# Substitutions in a minibinder against a Levilactobacillus OB-fold protein

A surface that mixes acidic side chains, hydrophobic ones and glycines poses a problem of matching. A binder must cover the nonpolar parts while leaving the carboxylates access to water or polar partners. This site, on an OB-fold protein from Levilactobacillus, presented such a mixture to a 90-residue minibinder.

Target sequence: MSLDDFIGNPERYEGKNIKTSGTVSYIQRESDNNTMDYVVLNNSDDSAATVTEIEVEDMHDNHITEGDNITVEGGGLTQTVKLHGKTLKSDIIVDSVIVN

Starting binder: MSEAKARRRFQRFLERKSERFIRRFLASGSRRLEATTPARVTFGDVTFRAVLTLELVGRRFEARYRYADERDDRPIPIPRELLRALLAAA

Predicted complex (target, then binder):
Amino acid sequence: MSLDDFIGNPERYEGKNIKTSGTVSYIQRESDNNTMDYVVLNNSDDSAATVTEIEVEDMHDNHITEGDNITVEGGGLTQTVKLHGKTLKSDIIVDSVIVN
Amino acid sequence: MSEAKARRRFQRFLERKSERFIRRFLASGSRRLEATTPARVTFGDVTFRAVLTLELVGRRFEARYRYADERDDRPIPIPRELLRALLAAA
Repeated sequence: MSLDDFIGNPERYEGKNIKTSGTVSYIQRESDNNTMDYVVLNNSDDSAATVTEIEVEDMHDNHITEGDNITVEGGGLTQTVKLHGKTLKSDIIVDSVIVN
Repeated sequence: MSEAKARRRFQRFLERKSERFIRRFLASGSRRLEATTPARVTFGDVTFRAVLTLELVGRRFEARYRYADERDDRPIPIPRELLRALLAAA
């Protein structure tokens, strides 16, 4: 599905399996959960973004860094979180990730 | 994906869902929180179903979940800062 559709309508995808792609614009390793990093994914024109949560093991195994285009699959939900000066309104708890 | 990894994702999902309810409660100005809501999500090939319960009575806050096929509730950890905000609002 498109990242824009998810970001614009996160409540419609609450608890749904989401498969989407975006560009990593920010990574924060200071999450409350030692096993997952916060990874911000931007849409193609950088006009909107969502937070995703990706296990540290998957981040390492896939060598995920800022600037990568990645495809994620996981459970979607609404969320309000402030990261790197931005307020994000949607979240994906990622169960699989690949670098495109 | 292993069953253990899928279970961790579900627990993380429940934590985020609970935090969202708490933030909405704090923003509402209400003095009482009592919410019971279903949670269902699929990670890997496993669909998790549970009922999430949040309750603030006096100065006691509880966040718990129970799988649909189990009898016992399990606690949901809540960030310390949110707990402080809840107790300050009580």

All structures and binding effects described here were predicted by computation, and none was measured in a laboratory.

The starting binder met the target mainly through its first helix, rich in arginine and lysine, and its first strand. Each round made one substitution in the current lead, the best design up to that point.

## Round 1: K17N

Swapping in K17N left the binder a far weaker predicted partner for the target. Lys17, on the first helix, had formed a salt bridge with target Glu14, whereas the asparagine variant had no reliable bound structure. Asparagine is shorter, uncharged and less suited to a helix, and this result could not separate those effects. Lys17 stayed.

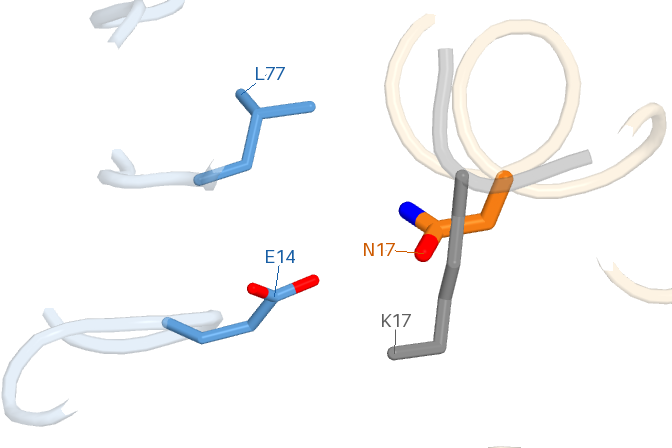
K17N near target Glu14 and Leu77, with the old side chain gray, the new one orange and target residues blue. These views use one predicted model apiece and draw its polar contacts as dashes; the text goes by what most predictions agree on, which may be fewer bonds.

## Round 2: R40A

The R40A change helped predicted binding. Arg40, on the first strand, had placed its positive charge near target Lys16, and alanine probably relieved that repulsion. Ala40 only grazed target Gly15, but binder Thr42 now packed against target Asn17, and binder Gly44 made a backbone hydrogen bond to the same residue. This variant became the current lead.

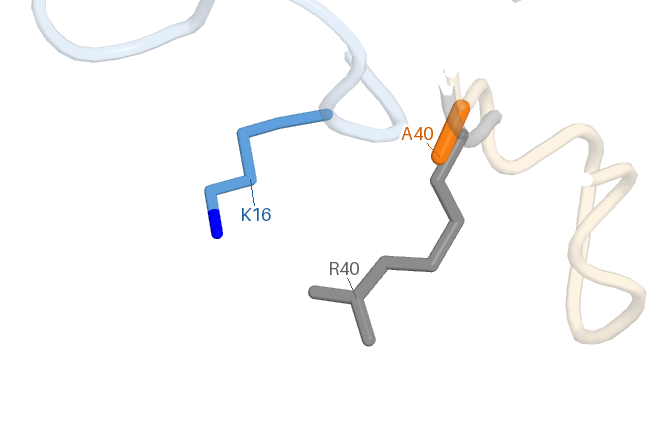
R40A beside target Lys16.

## Round 3: K5R

With K5R, predicted binding held steady against the current lead. Lys5, early in the helix, had only brushed target Glu57 in this lead, while arginine formed salt bridges with target Glu55 and Asp58. Exposed ion pairs compete with water, which may explain why they brought no clear benefit. Lysine was retained.

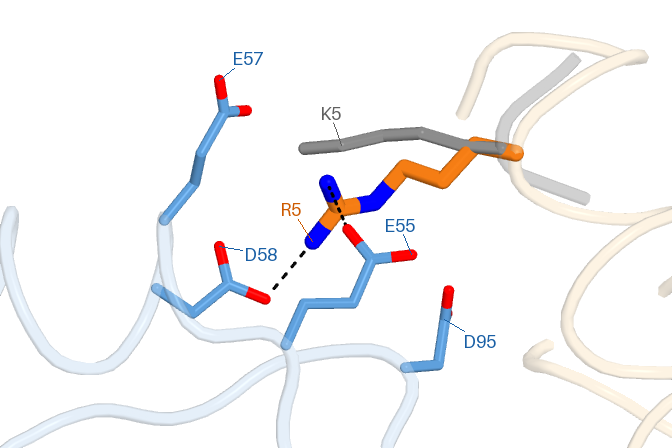
K5R among target Glu55, Glu57, Asp58 and Asp95.

## Round 4: F13N

For F13N, the computed verdict was a large loss. The ring of Phe13 had reached from the helix to target Gly15, Leu77 and Ile93. With asparagine, the binder could not be placed on the target with confidence. A small polar amide was presumably a poor cover for this nonpolar patch, and Phe13 stayed.

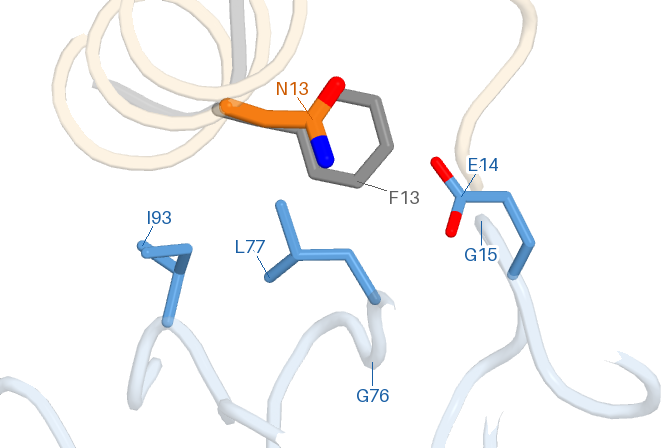
F13N, laid onto the earlier design's pose, with target Glu14, Gly15, Gly76, Leu77 and Ile93.

## Round 5: V41A

The V41A variant gained predicted affinity. Both valine and alanine packed against target Gly15, but the smaller residue may have let the strand settle differently. Binder Phe13 gained contact with target Glu14, and binder Gly44 formed a backbone hydrogen bond to target Asp95. Meanwhile binder Arg9 lost its contacts with target Asp58 and Asp95, and binder Thr42 its packing on target Asn17. V41A joined R40A in the current lead.

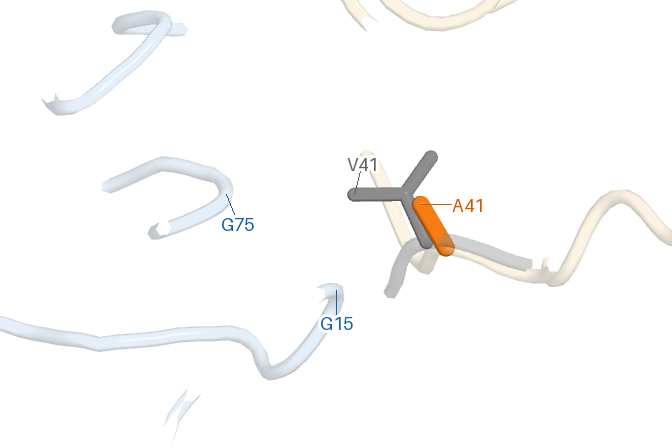
V41A near target Gly15 and Gly75.

## Round 6: T42V

T42V kept the predicted affinity essentially unchanged. Thr42 had joined the binder's strand to target Gly15 through a hydrogen bond between the two backbones, and the similarly shaped valine preserved it. The threonine hydroxyl therefore seemed dispensable, but with nothing gained the lead kept Thr42.

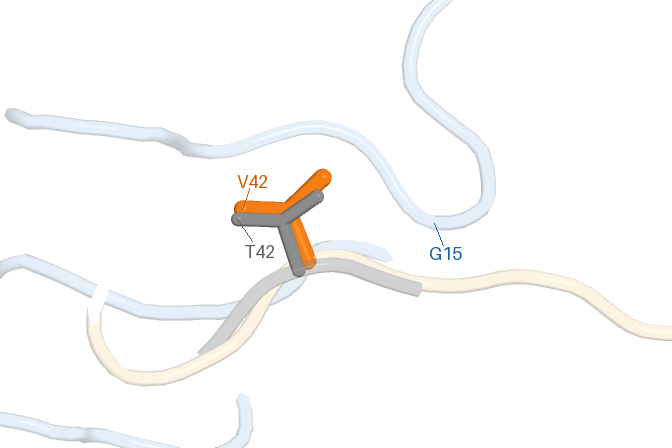
T42V beside target Gly15.

## Round 7: R16F

Introducing R16F made the binder far weaker in the prediction. From the helix, Arg16 had formed salt bridges with target Glu30 and Glu53, hydrogen-bonded to target Tyr38 and packed against target Leu77. The phenylalanine variant yielded no dependable complex, probably because its ring could replace none of the polar interactions. Arg16 remained.

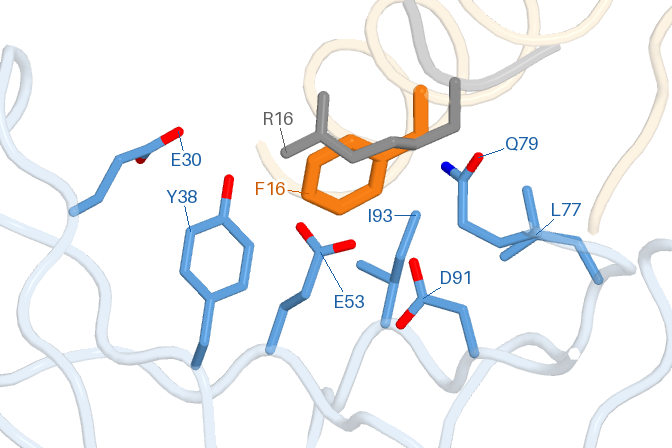
R16F, laid onto the earlier design's pose, with target residues including Glu30, Tyr38, Glu53 and Leu77.

## Round 8: K17D

The K17D change hurt predicted binding severely and was discarded. The salt bridge to target Glu14 gave way to two neighboring negative charges, and binder Arg20 lost its hydrogen bond to the backbone of target Thr78. Repulsion probably contributed, although aspartate also shares asparagine's short polar side chain and poor fit to a helix.

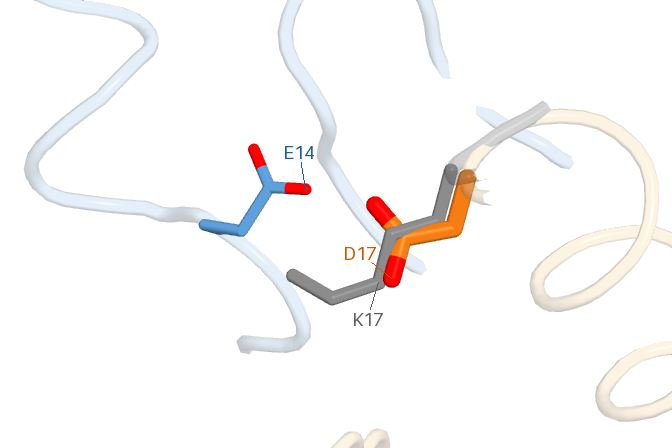
K17D beside target Glu14.

## Round 9: T42E

With T42E, predicted binding deteriorated relative to the current lead. The backbone hydrogen bond to target Gly15 survived, so the contacts did not explain the decline. Glutamate may have been unwelcome near an acidic target, or less suited to a strand than the β-branched threonine and valine. Thr42 stayed.

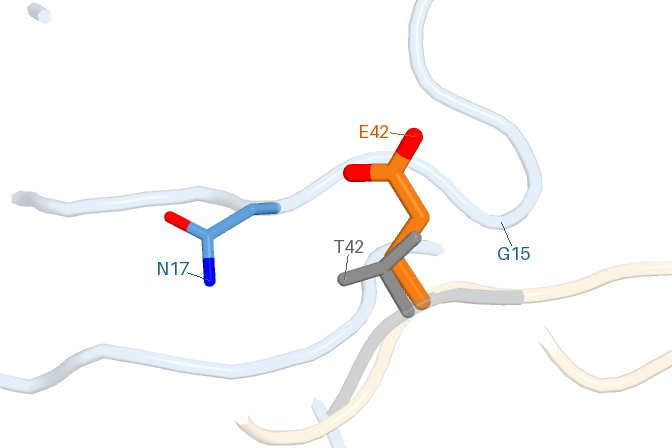
T42E near target Gly15 and Asn17.

## Round 10: K17L

For K17L, the computed verdict was a gain. Leucine gave up the salt bridge to target Glu14 and made only glancing contact with that residue and target Leu77, while binder Arg20 stopped packing on target Thr78. These contacts offered little explanation, but the salt bridge was evidently not essential. Leucine and lysine both favor helices and carry more hydrocarbon than asparagine or aspartate, which could account for the whole series. K17L entered the current lead.

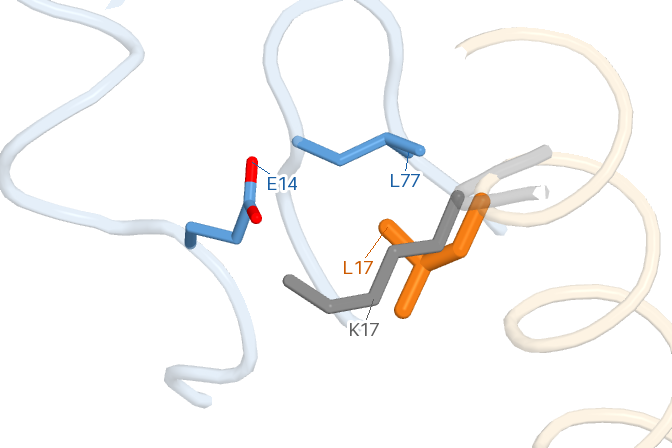
K17L near target Glu14 and Leu77.

## Round 11: F43M

The F43M variant lost much of its predicted affinity and was set aside. Phe43, on the strand, had lain against target Gly75, Ile93 and Asp95; methionine only skimmed Gly75 and Asp95. Binder Arg9 gained packing on target Asp95, but binder Phe13 lost target Glu14, and binder Arg16 lost its bonds to target Glu30 and Gln79. A flat ring apparently covered this surface better than a flexible chain.

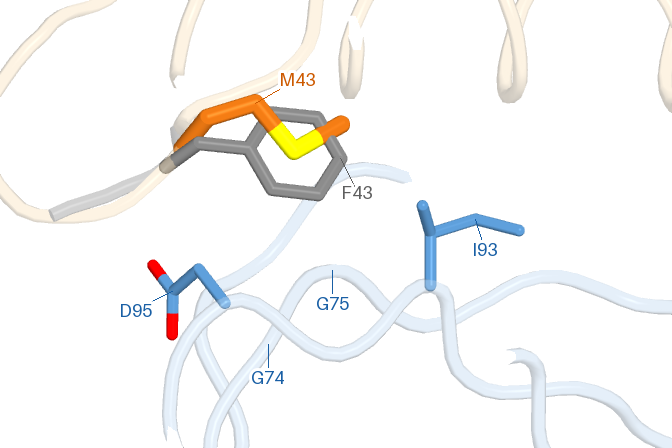
F43M with target Gly74, Gly75, Ile93 and Asp95.

## Round 12: A40H

A40H lowered the predicted affinity. Histidine, like alanine, made only marginal contact with target Gly15, and binder Arg16 lost its backbone hydrogen bond to target Gln79. The cause was unclear, but alanine had now outperformed two larger residues, suggesting that bulk was unhelpful here. Ala40 stayed.

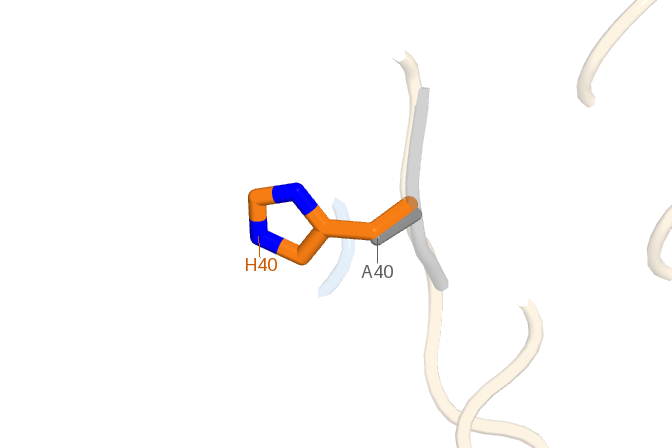
A40H, with no target residue close enough to be drawn.

## Round 13: R16L

Swapping in R16L left a much weaker predicted binder, so Arg16 was kept. Leucine packed against target Leu77 and Ile93 and preserved the backbone bond to target Gln79, but lost the interactions with target Glu30, Glu53 and Tyr38. Binder Arg12 took up a hydrogen bond to Tyr38 while losing target Glu30 and Met36. As with phenylalanine, nonpolar bulk seemed unable to replace arginine's polar network.

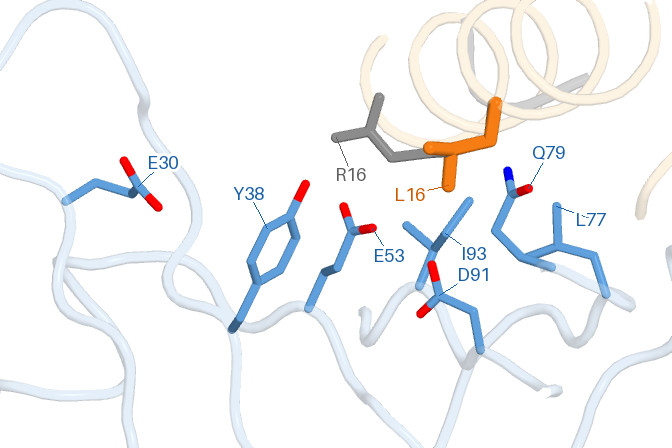
R16L among target residues including Glu30, Tyr38, Glu53, Leu77, Gln79 and Ile93.

## Round 14: R20T

The R20T change greatly hurt predicted binding. Arg20, farther along the helix, had formed a salt bridge with target Glu14 and a hydrogen bond to the backbone of target Thr78. Threonine kept that hydrogen bond and packed on Thr78, but lost the bridge. Contacts also shifted at the start of the helix, where binder Arg8 lost target Glu55 and binder Lys5 gained target Glu57. The binder may have changed its seating, and the substitution was dropped.

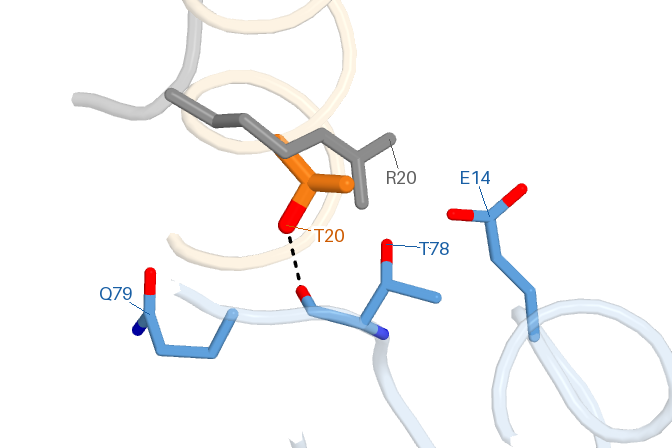
R20T near target Glu14, Thr78 and Gln79.

## Round 15: R20Q

With R20Q, predicted binding fell below that of the current lead, though less steeply than with threonine. Glutamine kept the bond to the target's Thr78 backbone and added a hydrogen bond and packing with target Gln79. However, binder Phe13 lost contact with target Glu14, and binder Arg16 its backbone bond to Gln79. Both neutral replacements lacked the salt bridge to Glu14, suggesting that charge and reach mattered. Arg20 stayed.

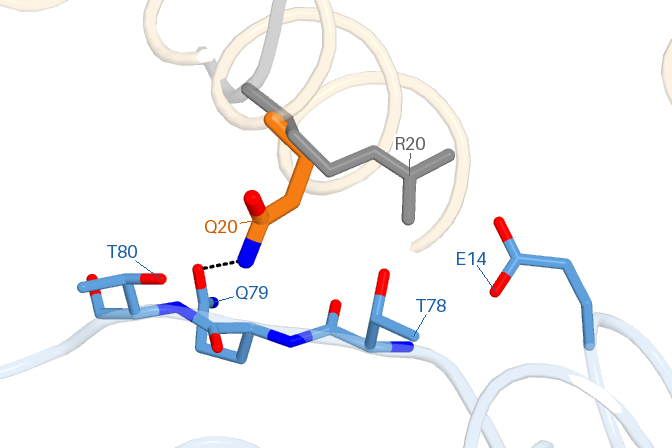
R20Q with target Glu14, Thr78, Gln79 and Thr80.

## Round 16: R9L

For R9L, the computed verdict was a gain. Arg9, on the helix, had packed against target Glu55 and Ile93, formed a salt bridge with Glu55 and hydrogen-bonded to the backbone of target Val94. Leucine gave up the polar bonds and packed on target Ile93 and Asp95. Binder Lys5 also gained packing and a hydrogen bond to the backbone of Asp95. A compact hydrophobe may have fitted better while making room for the lysine. R9L was carried forward.

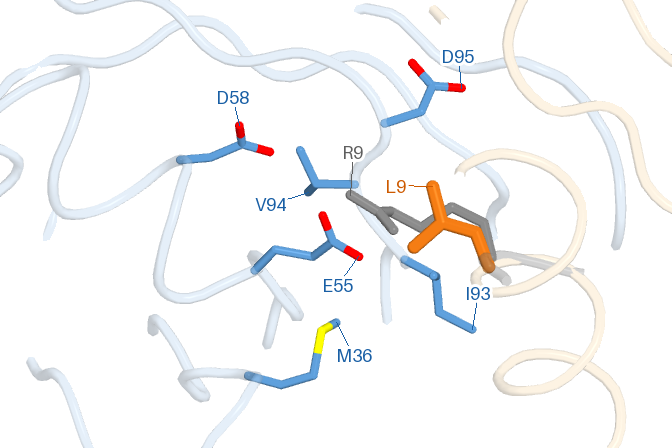
R9L among target residues including Glu55, Ile93, Val94 and Asp95.

## Round 17: K5L

The K5L variant suffered a large loss of predicted affinity. In the current lead, Lys5 had formed a salt bridge with target Asp58 as well as its contacts with target Asp95. Leucine lost all of these and only grazed target Glu55, although binder Arg20 regained packing on target Thr78. Since arginine had been tolerated in an earlier lead, this acidic corner appeared to prefer a long, positive side chain. Lys5 remained.

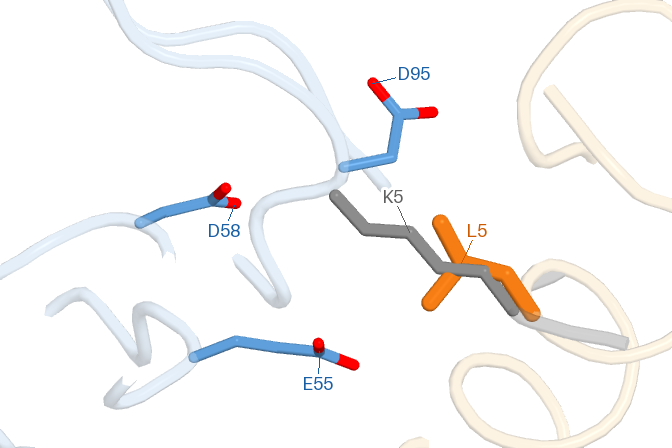
K5L near target Glu55, Asp58 and Asp95.

## What the predictions favor at this site

The best design came from round 16 and combined R9L, K17L, R40A and V41A. It was predicted to bind far better than the starting binder, with a confidently modelled interface.

Final binder: MSEAKARRLFQRFLERLSERFIRRFLASGSRRLEATTPAAATFGDVTFRAVLTLELVGRRFEARYRYADERDDRPIPIPRELLRALLAAA

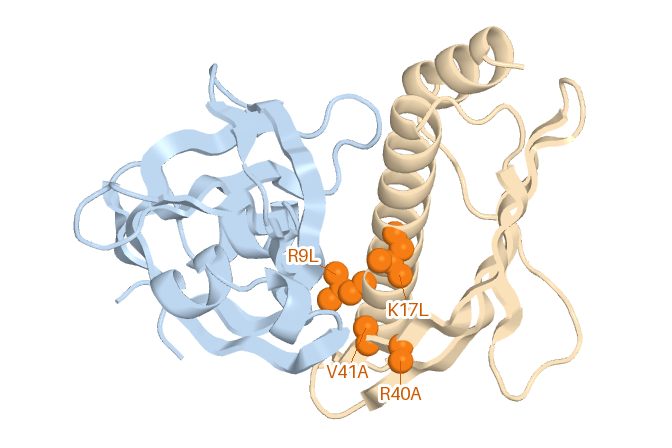
The whole final complex, with the target pale blue, the binder pale orange and side chains that differ from the start as orange spheres.

The predictions favored hydrophobic cover around target Ile93, supplied by binder Leu9, Phe13 and Phe43. The two rings also lay against target Gly15 and Gly75, respectively, and neither asparagine at binder position 13 nor methionine at 43 could stand in for them.

Around that center, the models favored positive side chains at particular places: binder Lys5 by target Asp58, Arg16 by target Glu30 and Glu53, and Arg20 by target Glu14. Every neutral replacement tried at these positions weakened predicted binding. Binder Arg8 and Arg12 also formed salt bridges but were not varied. A salt bridge alone did not establish a residue's value, since leucine was preferred at binder positions 9 and 17.

On the binder's strand, the predictions favored alanine at positions 40 and 41 and threonine or valine at 42, with backbone hydrogen bonds to target Gly15 and Asp95. They argued against bulk at 40, especially a positive charge near target Lys16, against glutamate at 42, and against short polar residues at helix position 17.